User: How does a small helical binder grip a surface that mixes exposed greasy side chains with polar, largely acidic loops? The target is a DUF4268 domain-containing protein from Flavobacteriales, and the binder has 94 residues.

Target: MNDWISFQKKELMMEIHLGEQNMEEELLLFWKKIKLSPEVWKCSDVIEENFWVVAQYQHYIIWYNDIEEGFNISTFSTKHEILEYGASRNELNFAVLQLKTIIQ

Starting binder: QNPLKEEYKFYLKLYILVEEIIKILFKRRKILEKQKKKNEDNPEESIRLEQGIAILDAMLEWLREFQDKVQERIKELLKKIEKEEKEKEKEKEQ

Predicted starting complex, target first:
């Protein structure tokens, strides 16, 4: 059902937009530097599932866990696989803030 | 040395630490789920594994509630820092 994927992406874009509204100027500039057009990547750690990846910077990605309803930070493989499952319920702005803190 | 910024840095580090603990506990929970499935025919082992999962679920629930409180404090600190910086810029314009 290709309509299911389009519906999930529409809901994801709303979550992204809400997160962007909560970012102060400096954080928003960082987000704009790292954001990707959302892509579906496979995660085989803990759970065998596909998730939307929304950002990449250095060895890190930000991805959305639709089961737990939150954005997570993980490393990834050269085959575009999410290497660490995360169950965080973070809003996007907090995931971006966390990543900015980690790389500094 | 800005005390608000130091408190903000402390809570942000705490937030990240709690995040890592949640990851570790969730992985452990998943291992116990797999072991429980393998031991469906062993009642003693199944009960023991169920108890372990229940304990991990209680810990995870508490940690997520705690992380919400830490996140709320971070939001408060960011607002206070922003307000303080705007007031300093207003004073410089005089």
């Amino acid at each position: 059902m290709n309509d299911w994927i389009s519906f999930q992406k529409k809901e994801l874009m709303m979550e992204i937009h809400l997160g962007e509204q909560n970012m102060e100027e400096e954080l928003l500039l960082f987000w704009k530097k790292i954001k990707l057009s959302p892509e579906v990547w496979k995660c085989s750690d803990v759970i065998e599932e596909n998730f939307w990846v929304v950002a990449q910077y250095q060895h890190y990605i930000i991805w959305y866990n639709d089961i737990e309803e939150g954005f997570n930070i993980s490393t990834f493989s050269t085959k575009h696989e999410i290497l660490e499952y995360g169950a965080s319920r973070n809003e996007l702005n907090f995931a971006v803030l966390q990543l900015k803190t980690i790389i500094q | 040395q800005n005390p608000l910024k130091e408190e903000y840095k402390f809570y942000l580090k705490l937030y990240i630490l709690v995040e890592e603990i949640i990851k570790i506990l969730f992985k452990r929970r998943k291992i116990l789920e797999k072991q429980k499935k393998k031991n469906e025919d062993n009642p003693e082992e199944s009960i023991r594994l169920e108890q372990g999962i229940a304990i991990l679920d209680a810990m995870l629930e508490w940690l997520r509630e705690f992380q919400d409180k830490v996140q709320e404090r971070i939001k408060e600190l960011l607002k206070k820092i922003e307000k303080e910086e705007k007031e300093k810029e207003k004073e410089k314009e005089q």

Expert: It has to cover the nonpolar parts while giving nearby polar groups suitable partners. Here, binder helices 1 and 2 face a target helix bearing F94, L97, Q98 and T101, along with loops around D45, E68 and Y85 to N90. All the structures and outcomes we discuss come from computation, not experiment.

User: Binder M59, in helix 2, has no steady target contact. With M59→K, should we expect improvement?

Expert: No, expect a decline, with no reliable bound pose. Contacts don't explain it, though lysine may disturb the binder's own packing.

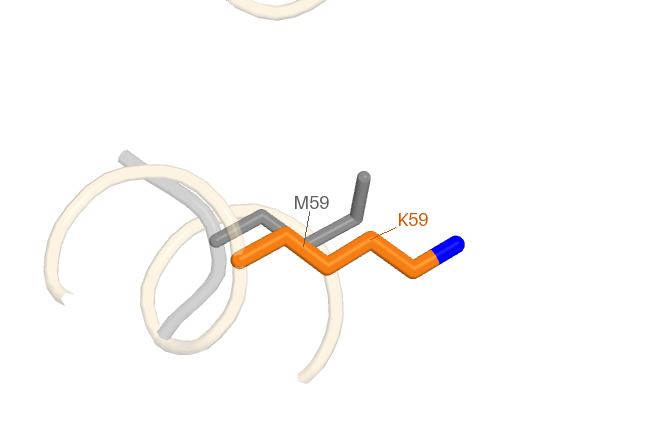
M59→K, with no target residue near enough to draw; close-ups show old side chains gray, new ones orange and target residues blue. In every panel, a dashed line is a polar contact in that particular model; the discussion ignores those that don't recur across predictions.

User: Binder K13, in helix 1, also lacks a steady partner. Would K13→S bind any differently?

Expert: Yes, more weakly in the prediction, and the docking becomes uncertain. Serine favors helices less than lysine, which may matter. The starting binder remains the current lead.

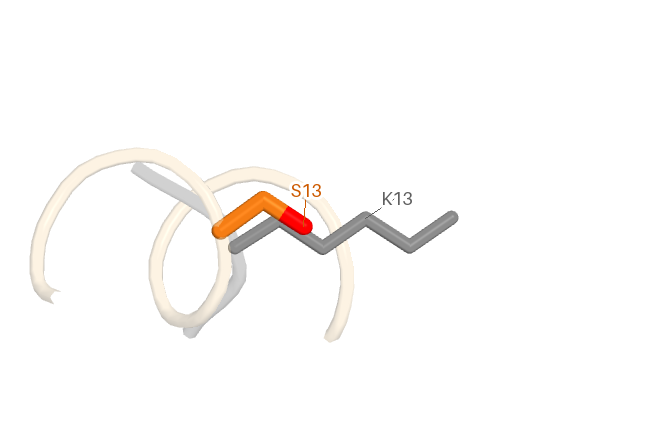
K13→S, with no target residue near enough to draw.

User: Binder Y15, in helix 1, hydrogen-bonds to target N90 and rests against N90 and F94. What's the likely effect of Y15→S?

Expert: Likely a large gain in binding, making this the current lead. Serine still touches F94 and hydrogen-bonds to target Q98, while binder Q71 takes up bonding to N90. Removing the bulky ring probably lets the helices seat better.

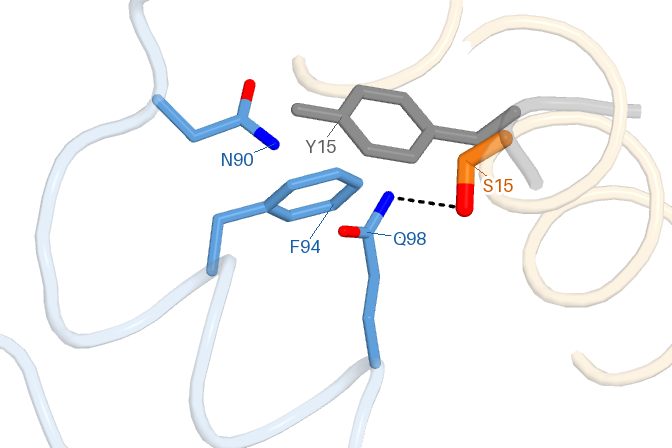
Y15→S beside target N90, F94 and Q98.

User: Binder E82, in helix 2, sits near the like charge of target E24. Does E82→L damage binding?

Expert: It does; predicted binding suffers. Leucine finds no steady partner, the binder shifts, and contacts with target L97 and Q98 are lost. Removing the repulsion apparently isn't enough in this setting.

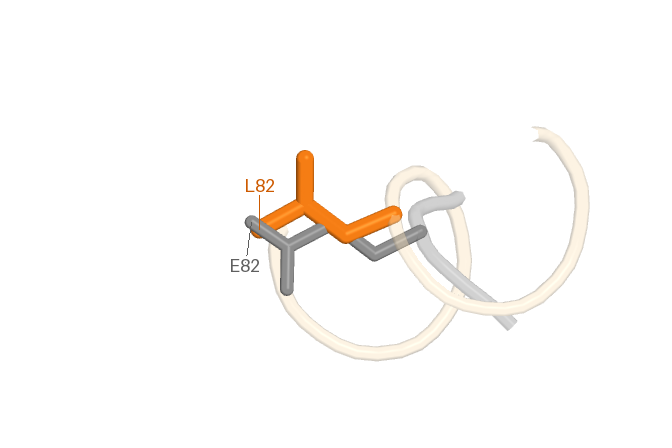
E82→L, with no target residue near enough to draw.

User: Binder E19 hydrogen-bonds to target S88 and N90, K23 to the I73 backbone, and Q71 to N90 while touching F94. Should we expect E19→H + K23→T + Q71→H to help?

Expert: No, expect a steep decline, without a dependable pose. Disrupting several hydrogen bonds is a plausible cause, but no single change can be blamed.

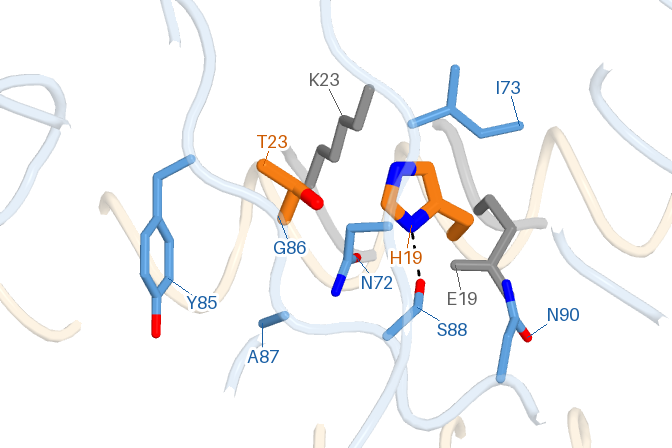
E19→H and K23→T near target I73 and the Y85 to N90 loop.

User: Binder Y8 grazes target L97, K27 forms a salt bridge with D45, and Q71 meets N90 and F94. Would Y8→R + K27→Q + Q71→E bind differently?

Expert: Yes, far more weakly as modelled, with no clear placement. Glutamine cannot keep the salt bridge, and glutamate adds acid near an acidic surface; either could contribute.

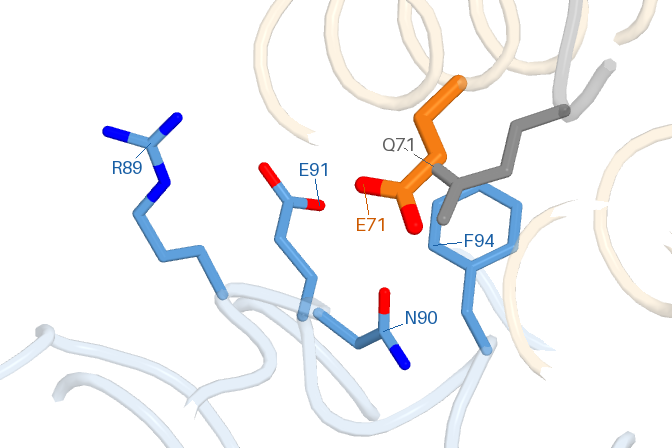
Q71→E near target R89, N90, E91 and F94.

User: Binder R64, in helix 2, pairs with target E68 and bonds to the A87 backbone, but lies against positively charged R89. What's the likely effect of R64→H?

Expert: Likely a gain, and it becomes the current lead. Histidine gives up both polar links yet stays against R89, and binder F26 now reaches target I47. Relief from charge repulsion seems to outweigh the lost salt bridge.

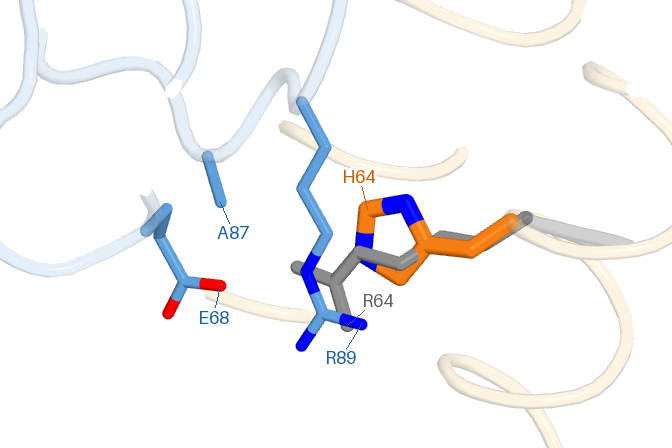
R64→H with target E68, A87 and R89.

User: Binder K23 now touches target G86, F26 covers V46, I47, Y85 and A87, and I74 leans on F94. Does K23→E + F26→L + I74→D damage binding?

Expert: It does; modelled binding suffers badly, and no convincing pose emerges. Aspartate against a phenyl ring and extra acid near acidic loops are both suspects.

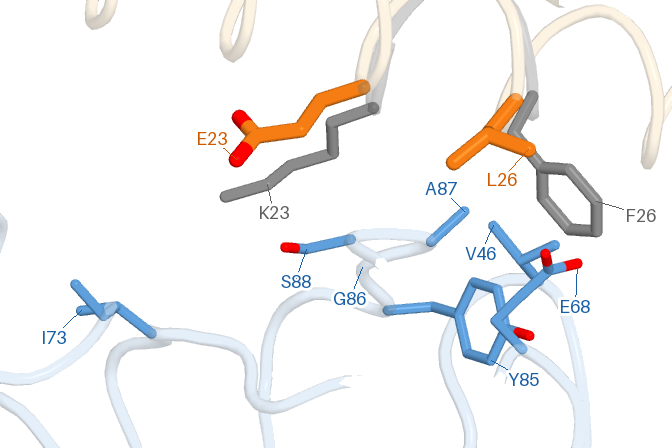
F26→L and K23→E near target V46, E68, I73 and Y85 to S88.

User: Binder K30, in helix 1, rests on target V46. Should K30→L bring an improvement?

Expert: No, expect no meaningful change. Leucine reaches V46, I47 and Y85, but binder F26 loses V46 and I47, so packing may simply be traded. K30 stays.

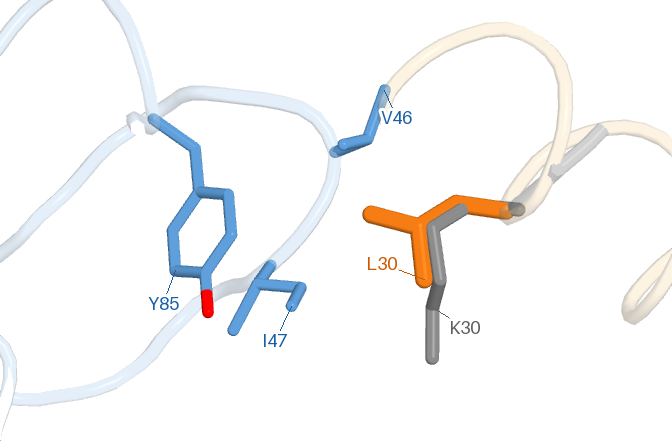
K30→L beside target V46, I47 and Y85.

User: Binder I16, in helix 1, nestles against target Q98, T101 and I102. Would I16→V bind differently?

Expert: No, essentially the same in the prediction. Valine keeps those partners, suggesting that the extra carbon matters little. The current lead keeps I16.

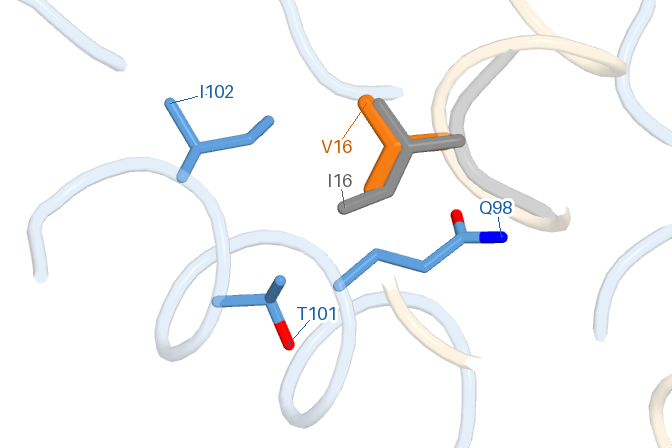
I16→V against target Q98, T101 and I102.

User: Binder K27 pairs with target D45, H64 lies on R89, and Q67 brushes N90 and Q98. What's the likely effect of K27→R + H64→E + Q67→S?

Expert: Likely a heavy loss, even though arginine keeps the D45 salt bridge and glutamate forms one with R89. Some packing on target S88, I47 and F94 disappears, but the cause is unresolved. Attractive charge pairs don't guarantee a better design.

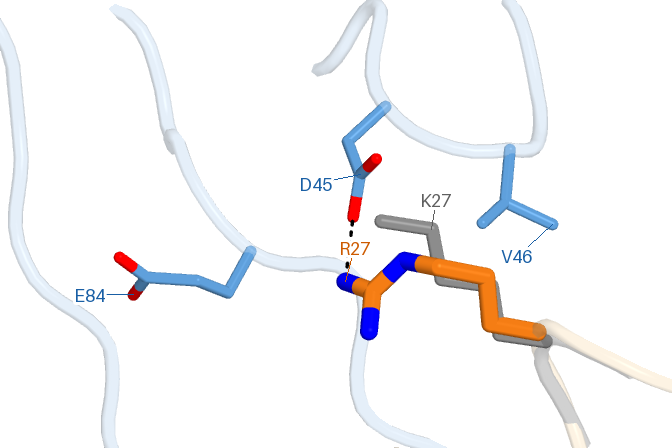
K27→R near target D45, V46 and E84.

User: Take binder H64 alone, still against target R89. Does H64→Y damage binding?

Expert: It doesn't; predicted binding is stable. Tyrosine touches R89 and hydrogen-bonds to the target's A87 backbone. Either largely neutral ring seems to suit this spot, and H64 stays.

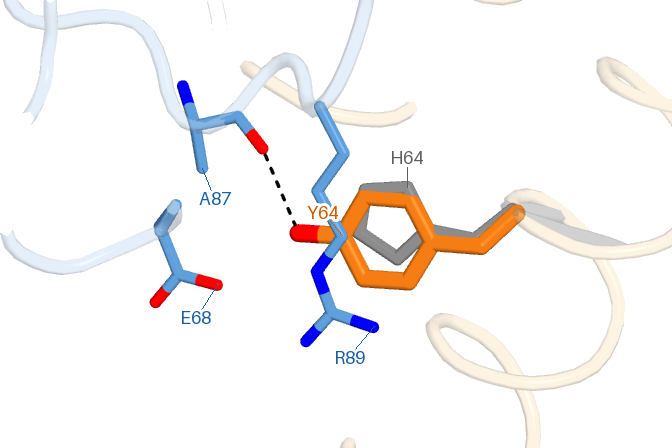
H64→Y with target E68, A87 and R89.

User: In helix 1, binder L12 contacts target L97 and T101, S15 bonds to Q98, and I22 touches A87. Should we expect L12→W + S15→R + I22→T to help?

Expert: No, expect a sharp decline, with the binding geometry left uncertain. Larger side chains at 12 and 15 may crowd the target helix, although threonine's reduced nonpolar surface could also matter.

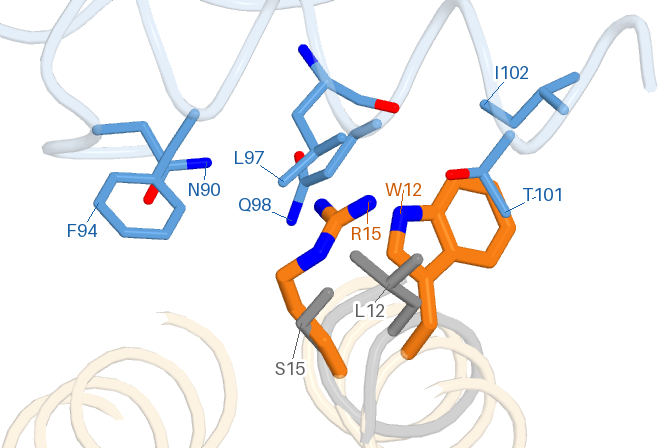
L12→W and S15→R facing target N90, F94, L97, Q98, T101 and I102.

User: Binder K27, in helix 1, touches target V46 besides pairing with D45. Would K27→V alone bind differently?

Expert: Yes, much more weakly by prediction. Valine keeps V46 but loses the salt bridge, which suggests that this charge pair matters more than greasy contact here.

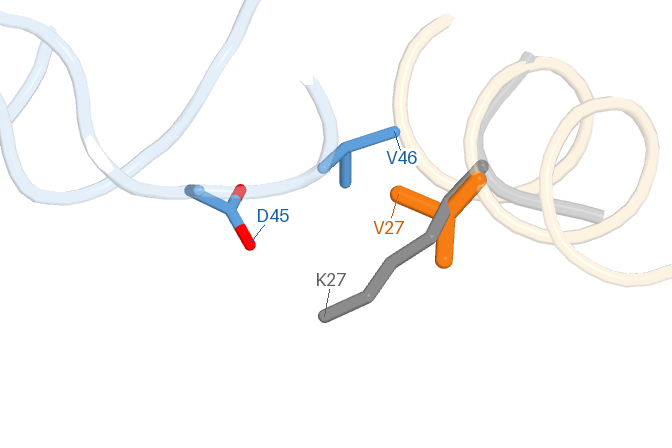
K27→V beside target D45 and V46.

User: Binder Q67, in helix 2, only skims target N90 and Q98. What's the likely effect of Q67→H?

Expert: Likely a major loss, with no trustworthy pose. Such light contacts don't explain it; perhaps a rigid ring fits poorly where glutamine can bend.

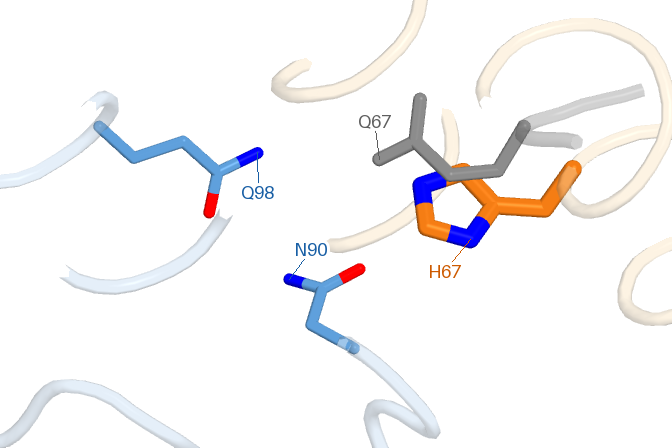
Q67→H near target N90 and Q98.

User: Binder F26 covers target V46, I47, Y85 and A87, Q71 meets N90 and F94, and E82 sits near E24. Does F26→G + Q71→K + E82→L damage binding?

Expert: It doesn't; predicted binding improves, and this becomes the current lead. Glycine hardly touches the target, lysine keeps N90 and F94, and leucine now rests on E24. Binder K27 also gains packing against target D45 and E84. Losing the ring may let the loops approach, and less negative charge may suit them. Credit can't be divided, especially as E82→L alone fares worse in an earlier design.

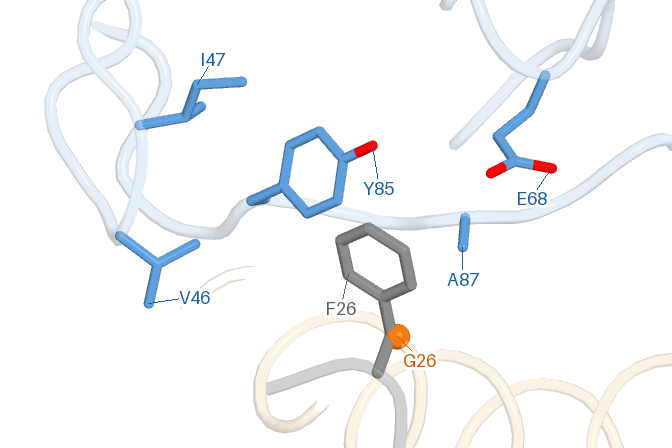
F26→G near target V46, I47, E68, Y85 and A87.

User: Binder L4 and K75 have no steady partners, and L78 grazes target E24. Should L4→N + K75→L + L78→Y bring an improvement?

Expert: No, expect no real change. Tyrosine settles on E24 as binder L82 leaves it, apparently an even swap, and positions 4 and 75 stay unengaged. These changes aren't kept.

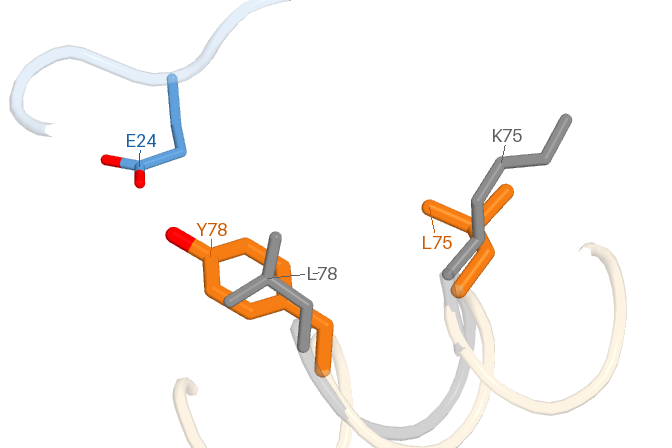
L78→Y and K75→L, with target E24.

User: Which design comes out best overall?

Expert: The one carrying Y15→S + F26→G + R64→H + Q71→K + E82→L. It is predicted to bind far better than the start, with a confidently modelled interface.

Final binder: QNPLKEEYKFYLKLSILVEEIIKILGKRRKILEKQKKKNEDNPEESIRLEQGIAILDAMLEWLHEFQDKVKERIKELLKKILKEEKEKEKEKEQ

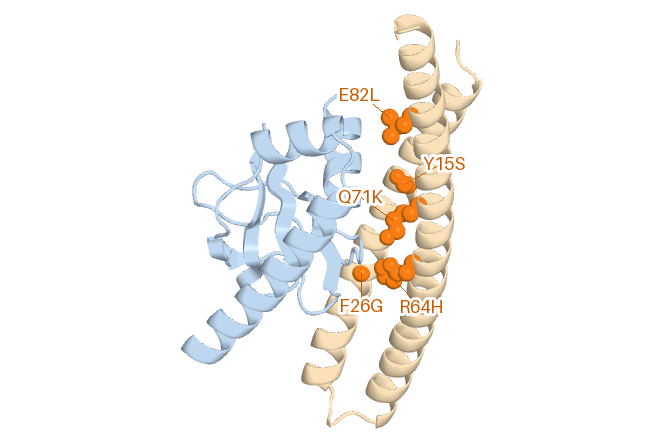
The final complex, target pale blue and binder pale orange, with side chains that differ from the start as orange spheres.

User: So what does this target want from a binder?

Expert: Along the target helix, the predictions favor small, polar S15 by Q98, with aliphatic side chains at binder positions 12, 16 and 74 covering L97, T101, I102 and F94. Valine serves as well as isoleucine at 16.

At the loops, they favor K27 paired with target D45, and histidine or tyrosine at 64 against R89. Binder E19 and K71 hydrogen-bond to target N90, and K23 to the I73 backbone, though none is tested alone. Position 30 accepts lysine or leucine, while G26, K71 and L82 are supported only as a set.

The predictions argue against tyrosine at 15, arginine at 64, valine at 27 and histidine at 67, and call for care even at M59 and K13, away from the contact surface. Overall, they favor close fit and compatible charges over simply adding contacts.